# Minibinder changes against a Spirochaetota Mg-dependent DNase

Target DNase, possibly a single domain: MNFFDTHAHIGLIYDDPIEQLRVIQQAKQAGVTRIISINNSLMDFQKVYATLKSVSGIYHAVGVAPSEVTNPGPDWINTIEKSLSLPNVVAVGETGLDYYKQFGDKRSQIELFITQLEIAQKYNKPVIIHNRDAGKDIYDVLTERLPDAGAIFHCYSEDAAYAKKMS

Starting binder, 87 residues: MSDEDTMIAIKFKLNGKTVIMLFPGNEENGFDVALLEELVEDVEDLTNAEVVELFKKNKDKVIEHIRKFFGDPDADIEIIEIKVVPQ

Folding the sequences together gives this model.
Amino acid sequence: MNFFDTHAHIGLIYDDPIEQLRVIQQAKQAGVTRIISINNSLMDFQKVYATLKSVSGIYHAVGVAPSEVTNPGPDWINTIEKSLSLPNVVAVGETGLDYYKQFGDKRSQIELFITQLEIAQKYNKPVIIHNRDAGKDIYDVLTERLPDAGAIFHCYSEDAAYAKKMS
Amino acid sequence: MSDEDTMIAIKFKLNGKTVIMLFPGNEENGFDVALLEELVEDVEDLTNAEVVELFKKNKDKVIEHIRKFFGDPDADIEIIEIKVVPQ
């Protein structure tokens, strides 16, 4: 997995194009030369991509996060697949499991996650994984379906399952 | 670059395939803090560079904590690289 070996930066979702550009300029001034834009929904991906597609050093992930499990969009699989052919779209994500916020039900989240792992494998793209309180189920899925291009976990300090194990 | 502008990256093989875990570093209730508390008495003043050096010296403990993160004490984990990366 070559993209993240030298320069990895996970960007936040921003509503205002002026704020998006300001944060990018601040990151570049701090020496960050490559930024991955990560969004929770396909609507946010399409909006941010339209704004930032010509900005140097900006790369994009496309996917449906667990927060969107009940409303991924009517043609979300095809939208992801088409988006992966766009310039600088380099990963499937954010996807994964979140058992802290009770988004939909676990079965629906797992199905959403597995489908995106299959898309990532099909297009030889890495996956960016969200995990909150779901580490065992994430692992069980990944033992069978980890894409050959690999995976990136953004680990939050508020992972309650991990904190319980360490207390 | 200040610690607030960096993350810690742990690159490893999980059952032969590449995974990268990214942490913001020095956060109180995170994976990295729990591991650090086993390694040093005073976690609060460590830079991300110092944390990476501690992790490199203690790879067996890093593997143990990744196994706990995934809930599998027998997970097949091989550490490839631990480094500071830009946020």

The binder's second strand pairs with the target's backbone at Ala151, Phe153 and Cys155. Its third helix and nearby loops meet target Asn131, Tyr139, Phe153 and Tyr162. All structures, and all verdicts on whether a change strengthens, weakens or maintains binding, come from computation rather than measurement.

Each candidate is made from, and compared with, the best design so far, called the incumbent. Changes always refer to binder residues.

## p.Lys17Trp + p.Pro86Leu

This candidate is expected to reduce affinity sharply, and it has no reliable pose. In the incumbent, Lys17 on strand 2 forms a salt bridge with target Asp148 and a hydrogen bond to the Leu146 backbone, while Pro86 on strand 3 rests on target Val32. Tryptophan cannot supply the charge, which may contribute.

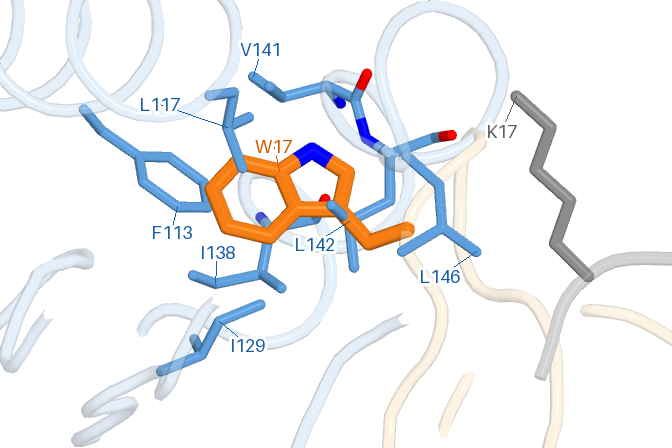
Close-up of p.Lys17Trp on the incumbent's pose, with the old side chain gray, the new one orange, and target residues including Leu142 and Leu146 blue. In every panel, a dashed line is a polar contact in that particular model; some don't hold up in repeat predictions, and the text doesn't count them.

## p.Glu27Asp + p.Phe70Tyr

Predicted binding is much weaker, with no dependable placement of the binder. The incumbent's loop residue Glu27 hydrogen-bonds to target Ser157, and Phe70 on helix 3 lies against target Tyr139 and Phe153. Aspartate has less reach, and tyrosine brings a hydroxyl into hydrophobic surroundings; either could be costly.

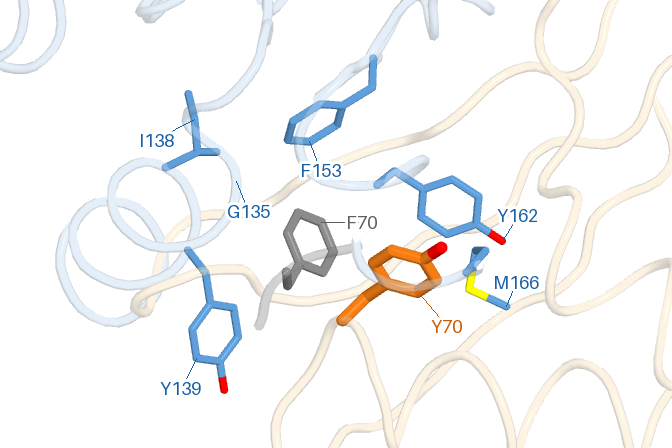
p.Phe70Tyr on the incumbent's pose, near target Ile138, Tyr139 and Phe153.

## p.Leu14Ser + p.Pro86Tyr

Predicted affinity is far lower, and the complex cannot be modelled with confidence. Leu14 on strand 1 normally covers target Tyr139, a job that small, polar serine seems ill suited to. The proline beside target Val32 also goes, so the cause is ambiguous.

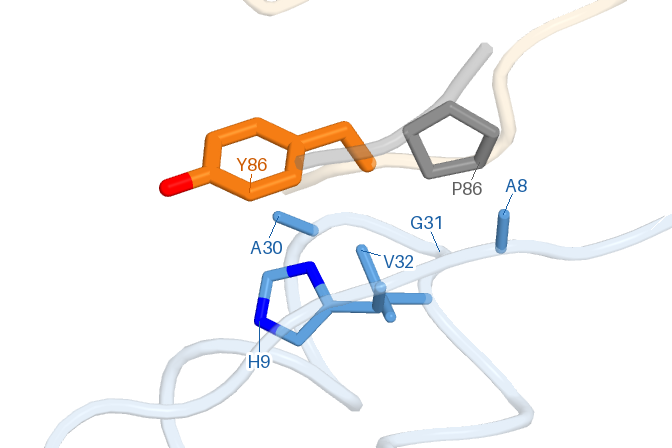
p.Pro86Tyr on the incumbent's pose, near target His9 and Val32.

## p.Lys11Arg + p.Pro24Leu

The pair is expected to reduce affinity greatly and yields no trustworthy pose. Lys11 on strand 1 has no consistent target partner, and loop residue Pro24 only grazes target Cys155, so contacts explain little. Proline's rigidity may help shape the exit from strand 2.

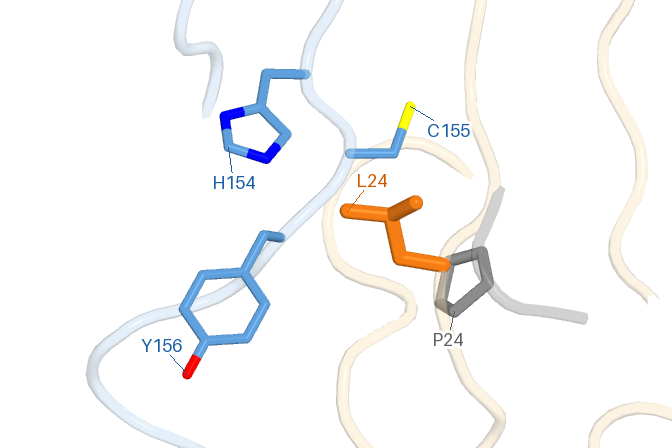
p.Pro24Leu beside target His154, Cys155 and Tyr156.

## p.Ile20Trp + p.Phe31Met

Predicted binding is far weaker, and the binder's position is uncertain. Ile20 lies in the paired strand against target Phe4, while loop residue Phe31 meets target Tyr162. Losing isoleucine's strand-favoring branched shape, or the contact between aromatic rings, could be responsible.

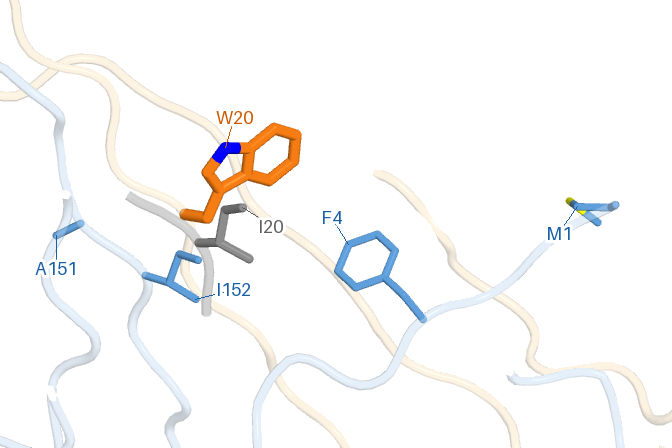
p.Ile20Trp beside target Phe4, Ala151 and Ile152.

## p.Leu22Ala + p.Asp72Val

Predicted affinity is higher, and this candidate becomes the incumbent. Ala22 gives up leucine's contact with target Ile152 but keeps the backbone hydrogen bonds to Phe153 and Cys155. In the loop after helix 3, Val72 trades aspartate's hydrogen bond to target Tyr139 for packing against both Lys136 and Tyr139.

Binder Phe70 also gains contact with target Gly135 and Ile138, and binder Gln87 makes a backbone hydrogen bond with target His7. A closer hydrophobic fit along the target helix is a plausible explanation, though neither change is tested alone.

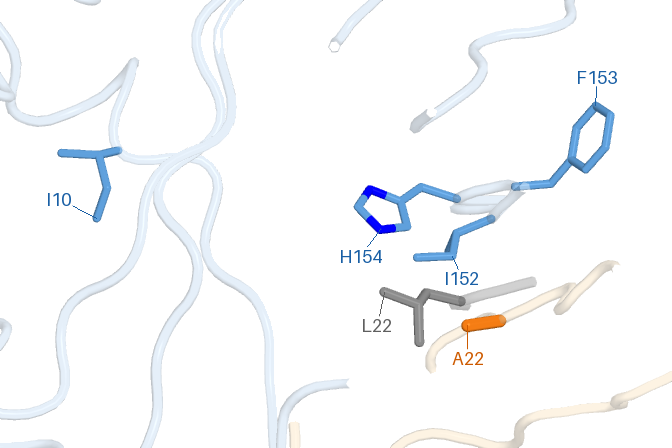
p.Leu22Ala beside target Ile10, Ile152 and Phe153.

## p.Leu14Val + p.Phe31Tyr

These changes are expected to reduce affinity. Val14 only brushes target Tyr139, where leucine sits firmly. Tyr31 improves on phenylalanine's now marginal contact with target Cys155 and reaches Ala160, and new hydrogen bonds form elsewhere. The shorter side chain at 14 may cost more than these additions return.

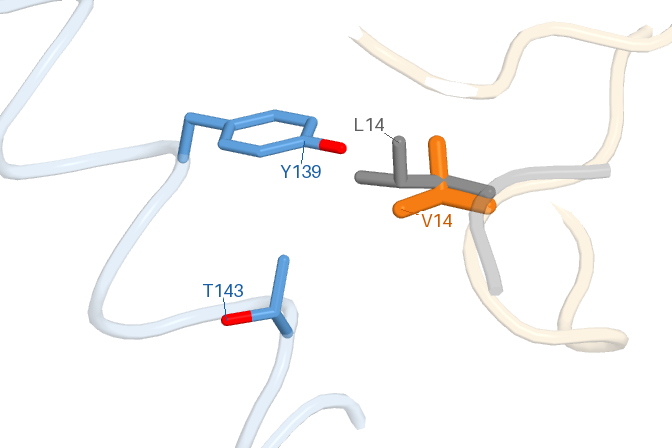
p.Leu14Val beside target Tyr139 and Thr143.

## p.Ile20Tyr + p.Phe23Arg

Predicted binding is weaker. Tyr20 preserves the strand pairing and adds contact with target Phe4 and Ile152, plus a hydrogen bond to Asp5. Further along strand 2, however, Arg23 scarcely reaches target Cys155, which phenylalanine covers. Binder Pro24 loses target Tyr156, and the Gln87 bond disappears. Loosening at the strand's end may outweigh the gains.

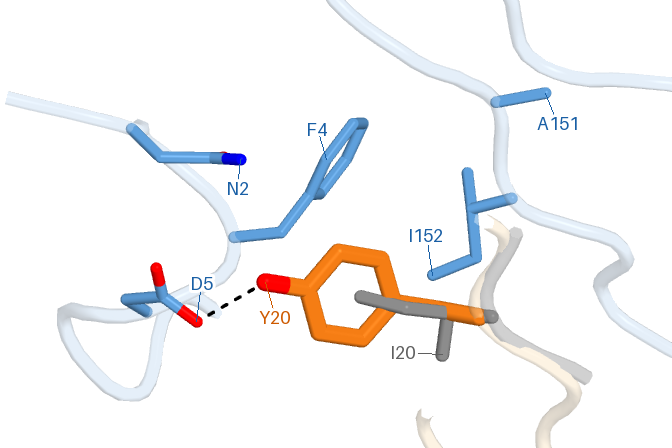
p.Ile20Tyr beside target Phe4, Asp5 and Ile152.

## p.Phe70Ile + p.Val85Leu

Predicted affinity is much lower, and no convincing pose emerges. The incumbent's Phe70 nestles among target Gly135, Ile138, Tyr139 and Phe153, whereas Val85 on strand 3 only skims target Asp5. The likelier problem is that isoleucine cannot fill the space of a flat ring.

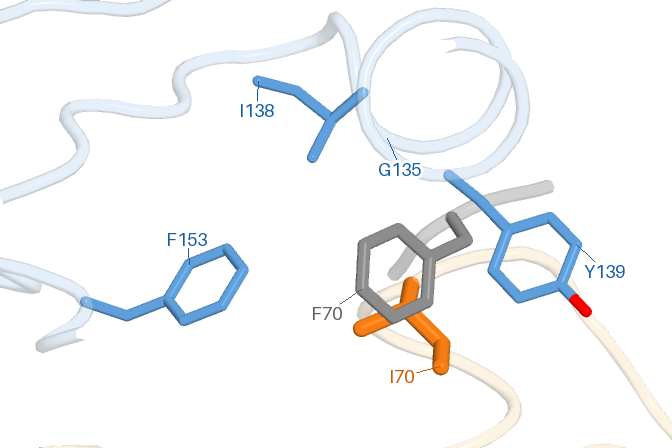
p.Phe70Ile beside target Gly135, Ile138, Tyr139 and Phe153.

## p.Val72Leu + p.Ala75Arg

This combination is expected to reduce affinity substantially. Val72 and Ala75 both sit against target Tyr139, but their larger replacements make only glancing contact with Thr143. The binder shifts, gaining contacts at target Phe4 and Asp148 while its Leu14, Phe23 and Pro24 lose their partners. The loop may have little room for extra bulk.

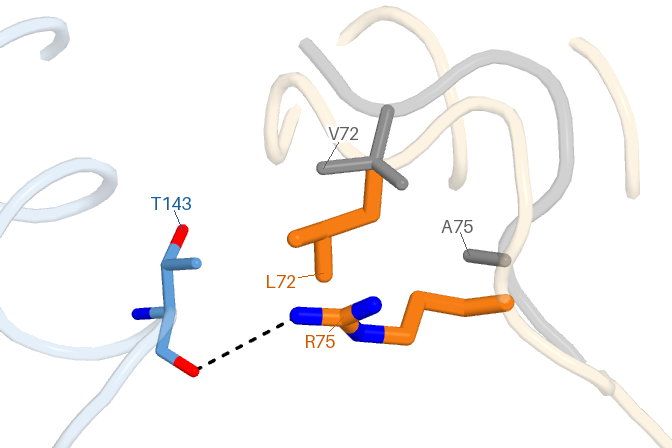
p.Val72Leu + p.Ala75Arg near target Thr143, with the old binder laid onto the new pose.

## p.Lys17Phe + p.Phe70Leu

Predicted binding is considerably weaker, without a credible pose. Phe17 cannot reproduce lysine's salt bridge to target Asp148, and Leu70 lacks the ring that fits between target Tyr139 and Phe153. Either loss could account for the result.

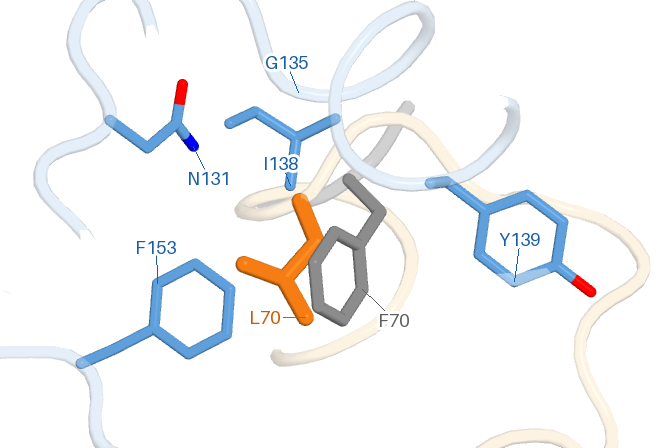
p.Phe70Leu on the incumbent's pose, near target Ile138, Tyr139 and Phe153.

## p.Met21Phe + p.Phe69Tyr

The pair is expected to enhance affinity and is carried forward in a new incumbent. On strand 2, Phe21 keeps methionine's contact with target Phe153 and extends to Cys155. On helix 3, Tyr69 retains packing against target Asn131, Phe153 and Cys155, adds Tyr162, and hydrogen-bonds to Asn131.

Binder Phe70 loses target Ile138, and the Gln87 bond to target His7 lapses. Broader aromatic packing and a well-partnered hydroxyl probably compensate, but their shares cannot be separated.

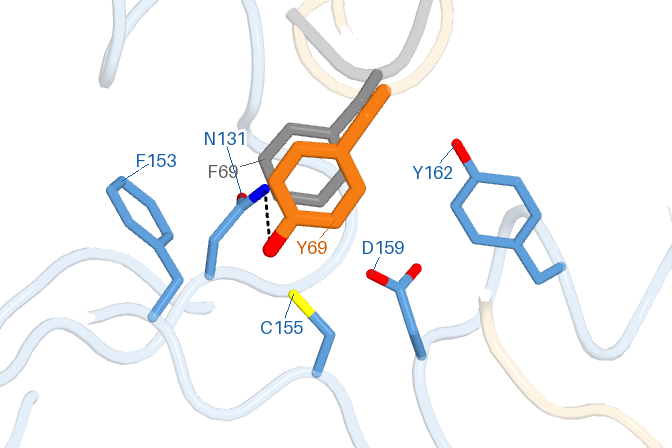
p.Phe69Tyr beside target Asn131, Phe153, Cys155 and Tyr162.

## p.Met7Glu + p.Ala34Asn

Predicted affinity is about the same, so the incumbent stays. On strand 1, Glu7 hydrogen-bonds to target Tyr156, where methionine has no stable partner. On helix 1, Asn34 loses alanine's faint contact with target Met166. Both positions appear peripheral, and an exposed hydrogen bond often adds little because water competes for it.

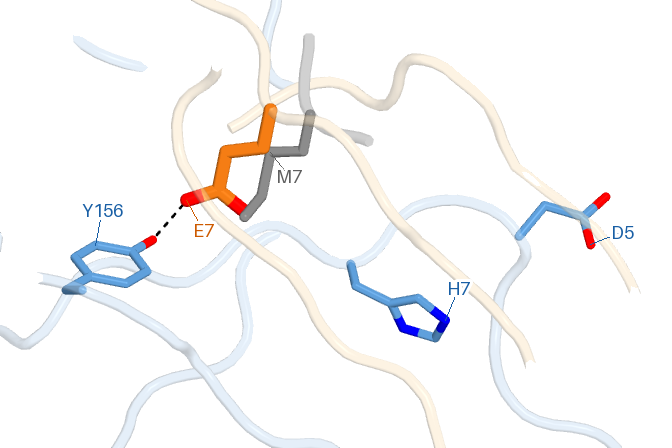
p.Met7Glu beside target Asp5, His7 and Tyr156.

## p.Ile20Gln + p.Phe70Met

Predicted binding is much weaker, and the pose shifts. Gln20 keeps the strand pairing and contact with target Phe4 but loses Ile152. Met70 still meets target Lys136 and Tyr139 but loses Gly135 and Phe153. Thinner hydrophobic packing at both sites is a likely cause.

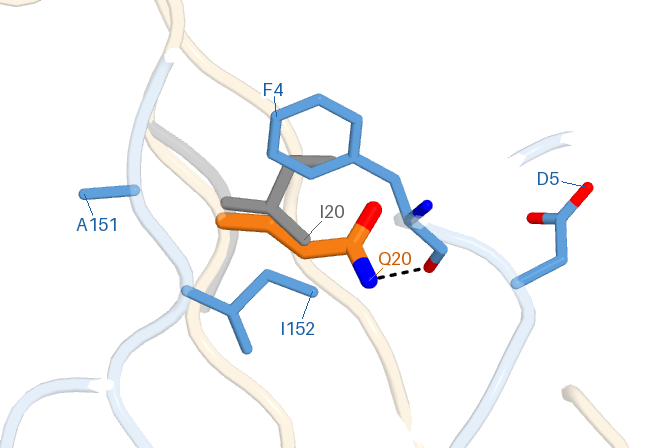
p.Ile20Gln beside target Phe4, Ala151 and Ile152.

## p.Ala22Leu + p.Asn29Gly

Predicted affinity is essentially unchanged, and neither change is kept. The restored Leu22 reaches target Ile10 and Ile152, while in the following loop Gly29 gives up asparagine's contact with target Ala163. Binder Val19 and Ile20 lose contact with target Leu146 and Ile152, respectively. Position 22 seems to accept either size, although opposing effects could be cancelling.

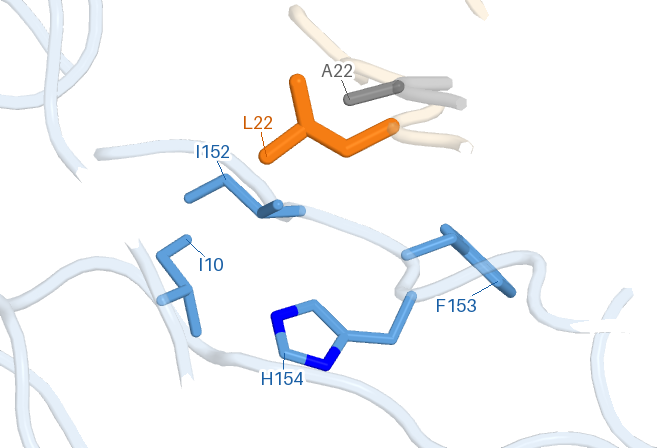
p.Ala22Leu beside target Ile10, Ile152 and Phe153.

## p.Met1Leu + p.Asn15Gln

These changes are expected to leave affinity roughly level, and the incumbent remains. Leu1 finds target Gly31, where methionine has no lasting contact. Loop residue Gln15 packs against target Thr143 in place of asparagine's hydrogen bond. These look like minor exchanges at the rim.

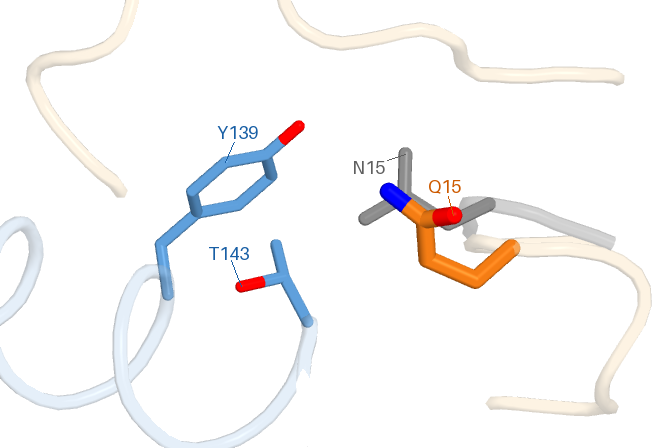
p.Asn15Gln beside target Tyr139 and Thr143.

## The resulting design

The best design carries p.Met21Phe + p.Leu22Ala + p.Phe69Tyr + p.Asp72Val. Its predicted binding is far stronger than that of the starting binder, and its interface is modelled with confidence.

Final sequence: MSDEDTMIAIKFKLNGKTVIFAFPGNEENGFDVALLEELVEDVEDLTNAEVVELFKKNKDKVIEHIRKYFGVPDADIEIIEIKVVPQ

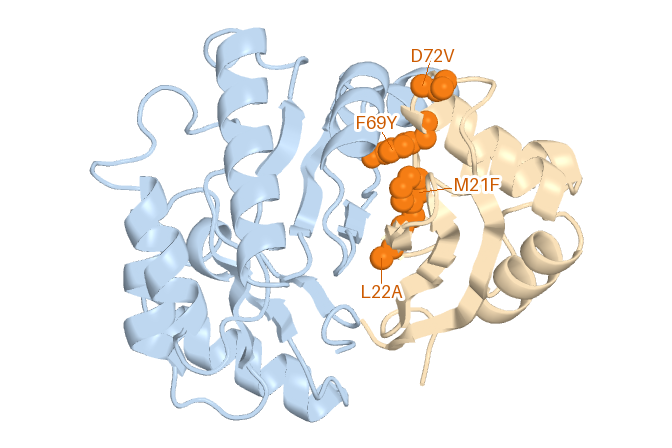
The whole final complex, with the target pale blue, the binder pale orange, and side chains that differ from the start as orange spheres.

## What the target wants

The predictions favor a strand whose backbone, at binder positions 18, 20 and 22, pairs with target Ala151, Phe153 and Cys155. Its preferred side chains are a branched, hydrophobic Ile20 toward target Phe4 and Ile152, aromatic Phe21 and Phe23 over Cys155, and alanine or leucine at 22. Binder Lys17 supplies a positive charge for target Asp148.

Beside the strand, they favor binder Tyr69, with its hydroxyl directed at target Asn131, and binder Phe70, with an unsubstituted ring against target Tyr139 and Phe153. Target Tyr139 is best surrounded by binder Leu14 and the compact, nonpolar Val72 and Ala75.

Predicted affinity is lower in every candidate that replaces binder Ile20, Phe31, Phe70, Pro24 or Pro86, shortens Leu14, puts an aromatic ring at 17 or arginine at 23, or enlarges Val72 and Ala75 together. Because changes come in pairs, these warnings are provisional for any single residue. Overall, the predictions favor preserving the strand pairing and the snug packing around target Tyr139 and Phe153 over adding contacts at the rim.